Q: What surface of the target does the binder cover?

A: It covers a helix near the C-terminus, the tyrosine-rich loops beside it and the edges of nearby helices. The target is a gamma-glutamylcyclotransferase family protein from Endopterygota, possibly just one domain of it.

Q: The target's sequence is MSAKMSGNLIKVFVYGTLKRGEPNHHWLTRPENGHSRFLCEAQTVVKFPLVIGTRYNIPFLLNKPGVGHNVHGEVYEVDDTMFANLDVLEDYPNYYDREIQQIKTENNEHIDCWLYLIKQFPEKLLSKRYLEKYNNSEALPYCESYVDSSKQDMYVQDELNHVKDGTK

The starting design, a 77-residue minibinder, is FNMTEELAEDLFQRIKKLFERIKEEHGLWPPAEEAIEFFNKMMKRAKKMGFTEDDLKLIEKVKRRYISELRKKILEE

A model of the two together, with the target as the first chain:
Amino acid sequence: MSAKMSGNLIKVFVYGTLKRGEPNHHWLTRPENGHSRFLCEAQTVVKFPLVIGTRYNIPFLLNKPGVGHNVHGEVYEVDDTMFANLDVLEDYPNYYDREIQQIKTENNEHIDCWLYLIKQFPEKLLSKRYLEKYNNSEALPYCESYVDSSKQDMYVQDELNHVKDGTK
Amino acid sequence: FNMTEELAEDLFQRIKKLFERIKEEHGLWPPAEEAIEFFNKMMKRAKKMGFTEDDLKLIEKVKRRYISELRKKILEE
């Protein structure tokens, strides 16, 4: 399999917190994560259950094709570096998996895009309300209820110092 | 630096306790993305502190282990 080159871009469909205006969009825009370019809004051709699976307002796309809705989202072109960082973000393949799915664009074109979904999930998620589109319509505790960046930096340094001190 | 498997296990346990304390203070586990950011900062800082590539591989294992456990806790709540 040939490596992805600058002229051979990878298409990724995102439907949750990575969308424009959503809490994790900055993962796609950070230069250190690689390059991405927004292409269009779109939706899945195959129906999937999109649910809010926790009280943390975290969207899950469940691998039960034909159930739920044609899920709305956004298509991005990304380079190999950004794609690798998305795999890290989604913890592929341990929890989220990914597959190529047909995505219908605003212009009614079908394109093949990578998307992330959960193949192994608690059955109780199938009883949740199925969404067509994720919006962070509630205040998300994970964005504001957690340690700020400077305190996080302090904890990181403390733990690394402890590791080095443990060799004495 | 030359990190041992014993130090990696200690690191894992200390990070578990750190996030348990944060969970107690806030009532919620951190989102997995925030925990991933924490470990990414750690690996970046570790490079500057003289940790080797082998050391970073051990920290990466700690990261994957913790994130997997965290995602399960969040999903099951």
């Amino acid at each position: 399999m040939s490596a992805k080159m600058s002229g051979n871009l990878i298409k990724v469909f995102v439907y949750g917190t990575l969308k424009r205006g959503e809490p994790n969009h900055h993962w796609l825009t950070r230069p250190e994560n690689g390059h991405s370019r927004f292409l269009c809004e779109a939706q899945t051709v195959v129906k999937f259950p999109l649910v809010i699976g926790t009280r943390y307002n975290i969207p899950f796309l469940l691998n039960k094709p034909g159930v739920g809705h044609n899920v709305h989202g956004e298509v991005y072109e990304v380079d190999d570096t950004m794609f690798a960082n998305l795999d890290v973000l989604e913890d592929y393949p341990n929890y989220y998996d990914r597959e190529i799915q047909q995505i219908k664009t605003e212009n009614n074109e079908h394109i093949d895009c990578w998307l992330y979904l959960i193949k192994q999930f608690p059955e109780k998620l199938l009883s949740k309300r199925y969404l067509e589109k994720y919006n962070n319509s509630e205040a998300l505790p994970y964005c504001e209820s957690y340690v700020d960046s400077s305190k996080q930096d302090m904890y990181v340094q403390d733990e690394l110092n402890h590791v080095k001190d443990g060799t004495k | 630096f030359n990190m041992t498997e014993e130090l990696a296990e200690d690191l894992f346990q200390r990070i578990k306790k750190l996030f348990e304390r944060i969970k107690e203070e806030h009532g919620l586990w951190p989102p997995a993305e925030e925990a991933i950011e924490f470990f990414n900062k750690m690996m970046k800082r570790a490079k500057k502190m003289g940790f080797t590539e082998d050391d970073l591989k051990l920290i990466e294992k700690v990261k994957r282990r913790y994130i997997s456990e965290l995602r399960k806790k969040i999903l099951e709540e």

How are mutations judged?

A: Each trial is compared with the parent, the best design so far. All structures and outcomes here are computed, and none is measured. Mutations are always in the binder, and the residues they contact are the target's.

Q: What do D10M and P31L do in the first trial?

A: D10 hydrogen-bonds to H162, and P31 rests on Y142 and Y146. The variant is a better predicted binder and becomes the parent. M10 packs against H162 and V163, while L31 lies on Y56 and Y142. Added nonpolar contact may explain the gain, though either mutation could be responsible.

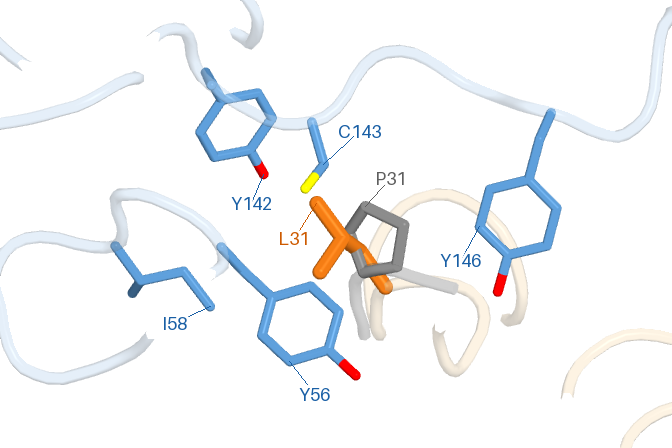
Binder P31L near target Y56, Y142 and Y146, with the old side chain gray, the new one orange and target residues blue. These views use one predicted model apiece and draw its polar contacts as dashes; the text goes by what most predictions agree on, which may be fewer bonds.

Q: What about F51K?

A: F51 sits against L160, V163 and K164 on the target's helix. The calculation strongly disfavors lysine here, and no reliable pose emerges. A charge is probably a poor substitute for a ring on this largely nonpolar patch.

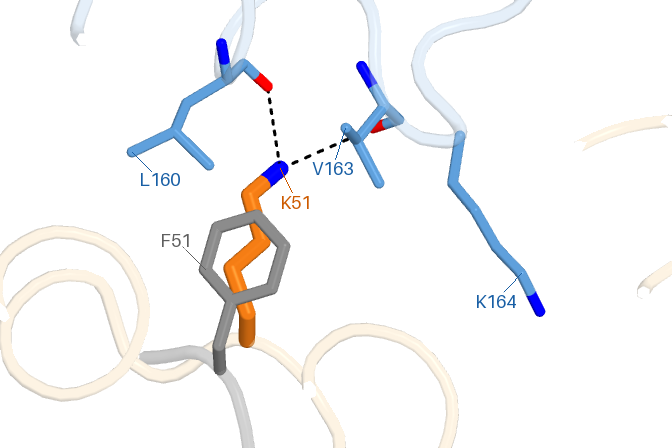
Binder F51K with target L160, V163 and K164.

Q: And P30S with I74A?

A: P30 has no consistent contact, while I74, in the binder's third helix, leans on Y56. This pair is expected to be a weaker binder. S30 finds no steady partner, A74 only grazes the target, and the binder's L28 and W29 lose contacts with Y56. Alanine may be too small to support that site, although its effect is not isolated.

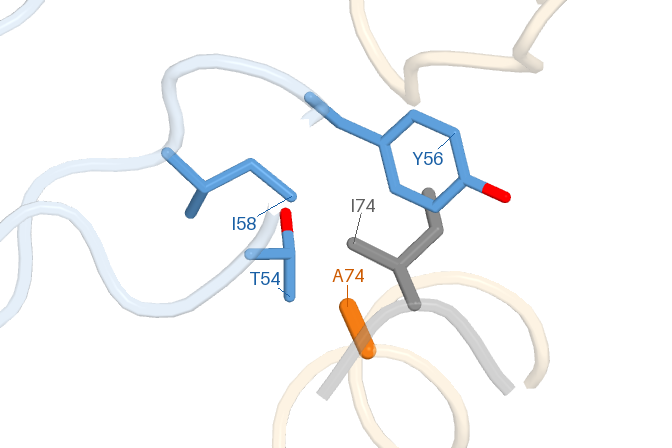
Binder I74A with target T54, Y56 and I58.

Q: How do I22P and R71L fare?

A: I22 touches V147. R71 hydrogen-bonds to the backbone of L89 and lies against E90 and Y95. The result is a far poorer predicted binder, with no dependable placement. Proline could disrupt the binder's first helix, and leucine's side chain cannot make that hydrogen bond.

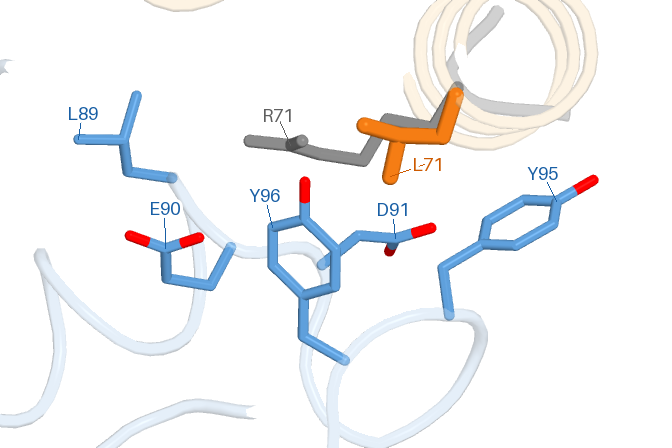
Binder R71L with target L89, E90 and Y95.

Q: What happens with M3Y and R14V?

A: M3 contacts V163, while R14 lies along E159 and H162 and forms a salt bridge with E159. These mutations are heavily disfavored by the calculation, which leaves the pose uncertain. Losing the salt bridge is a plausible cause, but the bulkier Y3 may contribute.

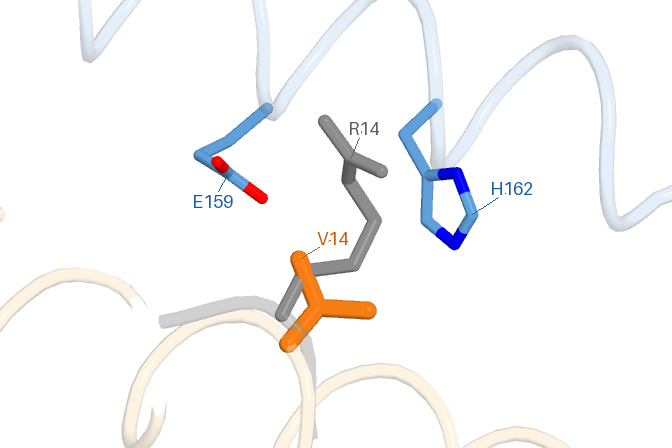
Binder R14V with target E159 and H162.

Q: Suppose L11K, E34D and R71K come together?

A: L11 touches V163, E34 hydrogen-bonds to S145 and the V147 backbone, and R71 bonds to the L89 backbone. A weaker binder is expected. K11 gains a salt bridge with E159 and K71 keeps the bond to L89, but the shorter D34 no longer reaches V147. That loss, or a charge at formerly nonpolar position 11, may outweigh the new bridge.

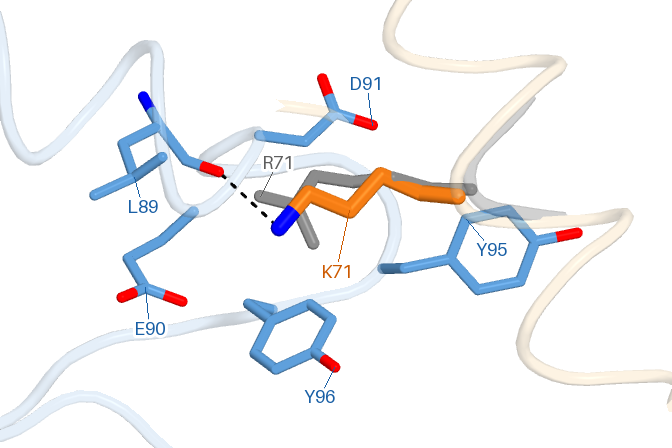
Binder R71K with target L89, E90 and D91.

Q: What of R14M, H26M and I59V?

A: R14 pairs with E159, the binder's H26 rests on Y146, and I59 just brushes L160. The combination is a poorer predicted binder. M14 retains only H162, M26 scarcely reaches Y146, and V59 has no regular contact. As with R14V, the missing salt bridge is a suspect, though not an isolated one.

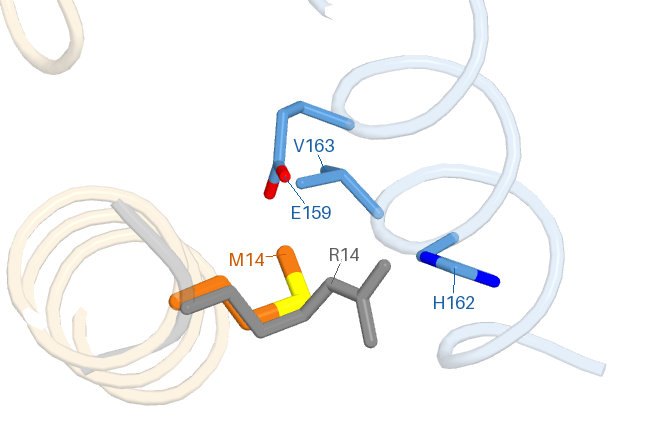
Binder R14M with target E159, H162 and V163.

Q: How does the calculation treat L28E with K41E?

A: L28, in a binder loop, nestles among R55, Y56, C143 and Y146. K41, in the second helix, hydrogen-bonds to S149 and Q152 and forms a salt bridge with D153. The pair is sharply disfavored, and no convincing pose is found. E41 would face the like charge of D153, which probably hurts, but E28 could share the blame.

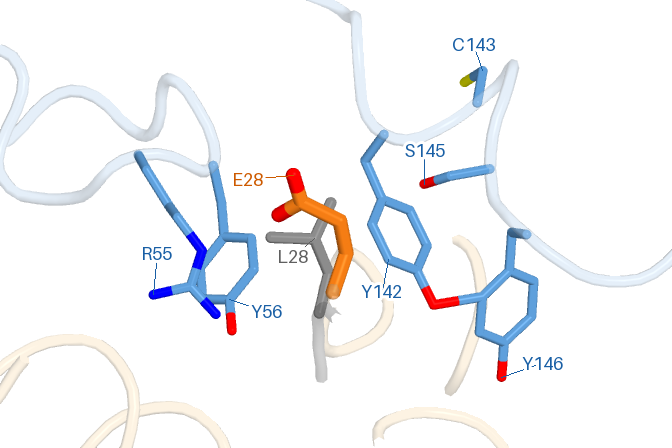
Binder L28E with target R55, Y56, C143 and Y146.

Q: And K41E alongside A46T and I74L?

A: K41 pairs with D153, A46 fits against L160, and I74 meets Y56. This variant is expected to be a much weaker binder, and its position is unresolved. A second large drop with K41E strengthens the case against reversing that charge, without clearing the other mutations.

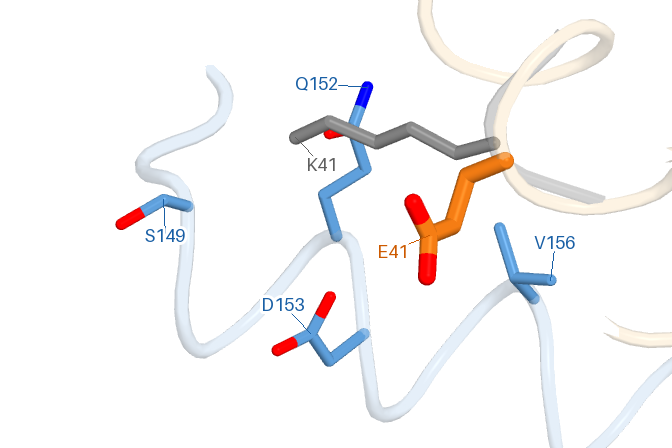
Binder K41E with target S149, Q152 and D153.

Q: What does I74Q do alone?

A: It replaces the isoleucine packed against Y56, and gives a poorer predicted binder. Q74 only skims T54, Y56 and I58, and the binder's R71 loses contact with E90. Taken with the alanine and leucine variants, this suggests the site suits isoleucine's nonpolar bulk and perhaps its particular shape.

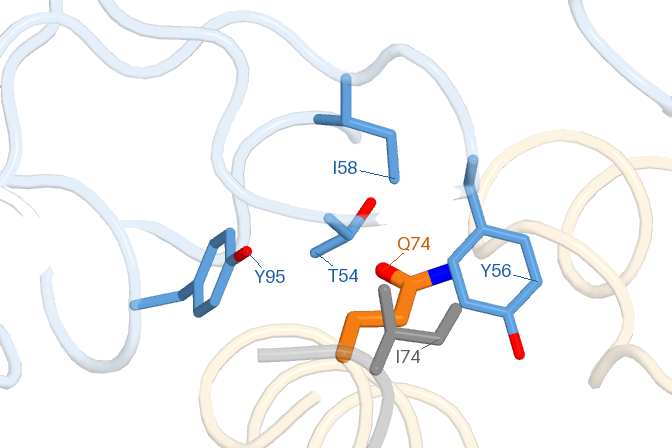
Binder I74Q with target T54, Y56 and I58.

Q: What about L28G with M49L?

A: L28 spans Y56, Y146 and their neighbors, while M49 lies on L160 and hydrogen-bonds to K164 through its backbone. The calculation disfavors the pair. L49 preserves both contacts, but G28 hardly touches R55 and Y56. Removing the side chain at 28 is therefore the likelier cause.

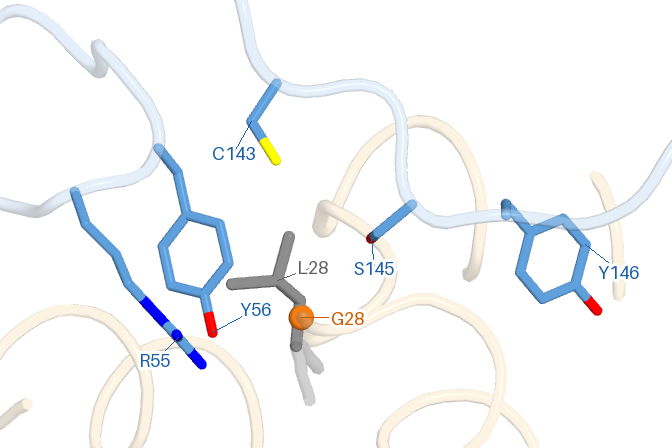
Binder L28G with target R55, Y56 and Y146.

Q: How do W29M, I36M and R71L turn out?

A: W29's backbone hydrogen-bonds to Y56, I36 packs against W27 and L89, and R71 bonds to the L89 backbone. Together they make a much poorer predicted binder, lacking a trustworthy pose. R71L again accompanies a large drop, hinting that this position needs a hydrogen-bond donor, though the other mutations may matter too.

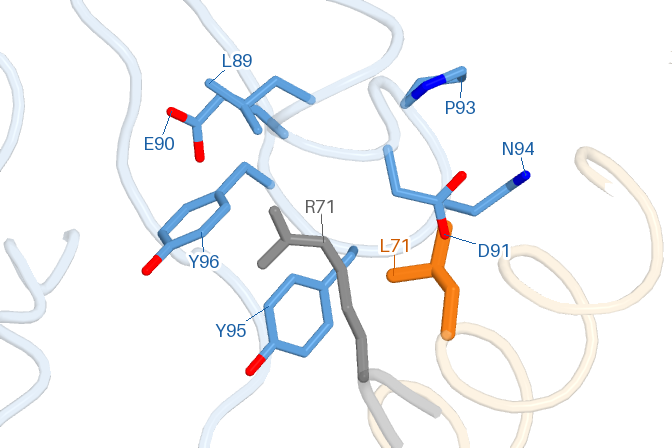
Binder R71L with target L89, E90 and Y95, the variant laid onto the parent's pose.

Q: And M10K, L28A and L31S?

A: M10 covers H162 and V163, while L28 and L31 both lie on Y56 and neighboring loop residues. The expectation is a weaker binder, and the pose is too uncertain to show new contacts. Shrinking both leucines plausibly leaves the target's tyrosines uncovered, but M10K's share is unknown.

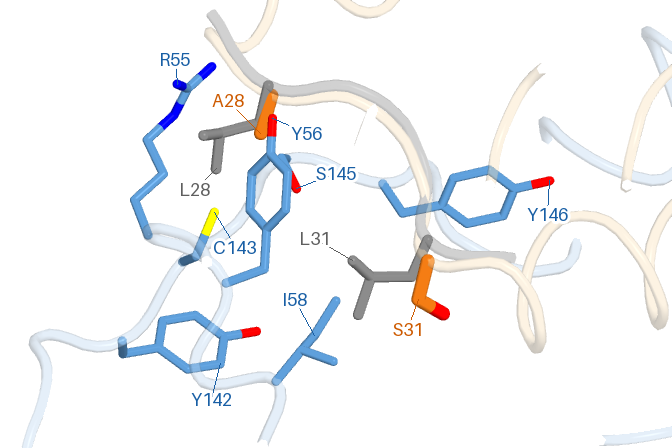
Binder L28A and L31S with target Y56, Y142 and Y146.

Q: What comes of L18Y, P30L and R71K?

A: L18 rests on Y155, P30 lacks a steady partner, and R71 bonds to the L89 backbone. This set is favored by the calculation and becomes the parent. Y18 stays on Y155, L30 reaches S145 and Y146, and K71 keeps the backbone bond while adding a salt bridge with E90. The extra packing may help. R71K also appeared in a disfavored variant, so it cannot simply be given the credit.

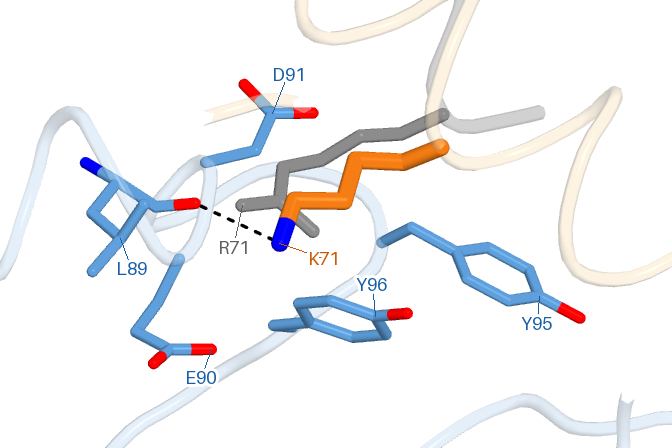
Binder R71K with target L89, E90 and Y96.

Q: What about F1W, H26T and M49F?

A: F1 lies over V163, K164 and T167, and the binder's H26 grazes S145 and Y146. M49 touches L160 and N161, with a backbone bond to K164. The variant is a poorer predicted binder. T26 gains a hydrogen bond to S145, but W1 has no stable contact, and F49, though packed on L160 and K164, loses the backbone bond. The larger rings may fit this end of the target's helix less well.

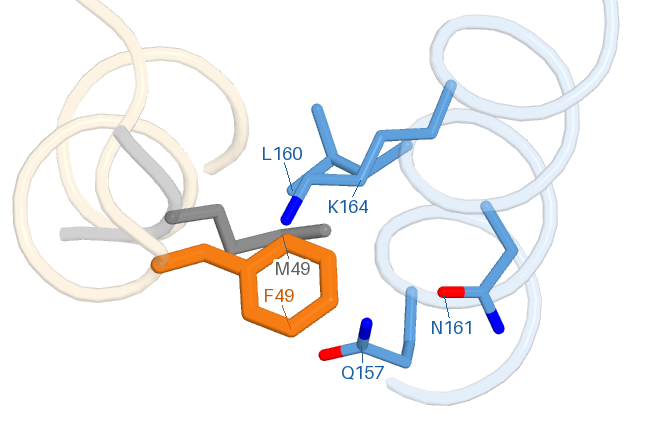
Binder M49F with target L160, N161 and K164.

Q: How about I22Q with F51L?

A: I22 contacts V147, and F51 covers L160, V163 and K164. A far weaker binder is expected, with no credible pose. Considering F51K as well, position 51 may need its ring and not just a nonpolar side chain, although I22Q could also account for the drop.

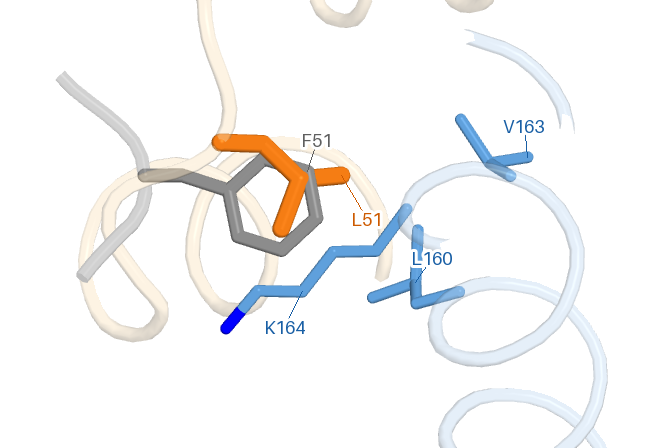
Binder F51L with target L160, V163 and K164.

Q: What does L28K do?

A: In this parent, L28 touches Y56 and S145, with a backbone hydrogen bond to S145. Lysine makes a better predicted binder and is carried forward. K28 packs against both Y56 and Y146. Elsewhere, the binder's E33 leaves N24 and L89 for the target's H26 and a salt bridge with R30. A long, positive side chain may suit the tyrosine rings better than the short or acidic ones tried, though the shift at E33 could contribute.

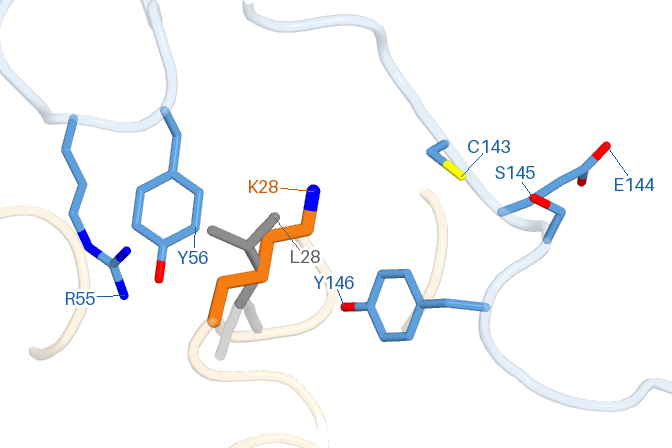
Binder L28K with target Y56, S145 and Y146.

Q: And L7Q?

A: L7 makes only glancing contact with V163, G166 and T167. The calculation rates the variant about level with the parent, which stays. Q7 hydrogen-bonds to the V163 backbone, but a bond at the edge of the interface probably gains little over bonding to water.

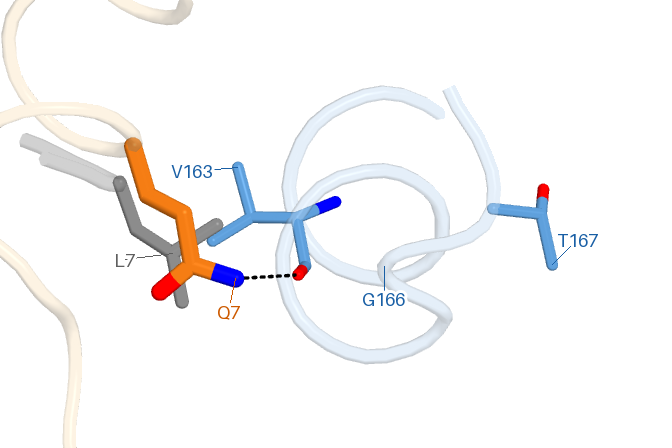
Binder L7Q with target V163, G166 and T167.

Q: Which design is best overall?

A: It is the one carrying D10M, L18Y, L28K, P30L, P31L and R71K, a far better predicted binder than the start, with a confidently modelled interface.

Its sequence is FNMTEELAEMLFQRIKKYFERIKEEHGKWLLAEEAIEFFNKMMKRAKKMGFTEDDLKLIEKVKRRYISELKKKILEE

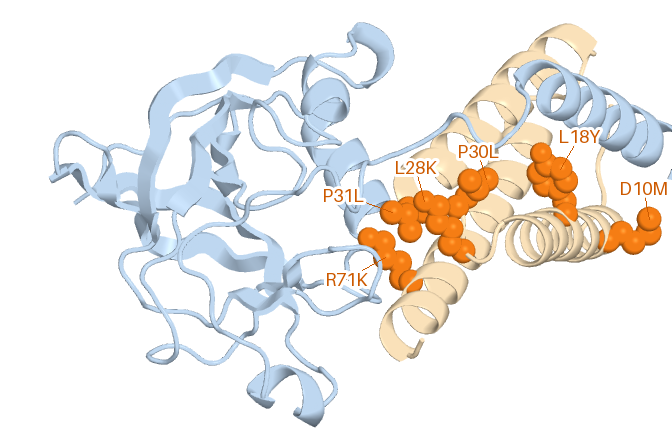
The whole final complex, with the target pale blue, the binder pale orange and side chains that differ from the start as orange spheres.

Q: What does this target want from a binder?

A: Along the target's helix, the predictions favor nonpolar cover for V156, L160 and V163, supplied by binder residues such as F38, M42, M49 and especially F51. They also favor positive side chains at binder positions 14 and 41, facing E159 and D153. At the target's Y56 and Y146, they favor lysine at binder position 28, leucines at 30 and 31, and isoleucine at 74. Position 71 appears to suit a long, basic side chain that reaches the target's L89 backbone near E90.

The clearest things to avoid, each disfavored alone, are lysine at 51 and glutamine at 74. Combined mutations also argue, less certainly, against an acid at 41, very small residues at 28, proline or glutamine at 22, and losing the positive charge at 14 or 71.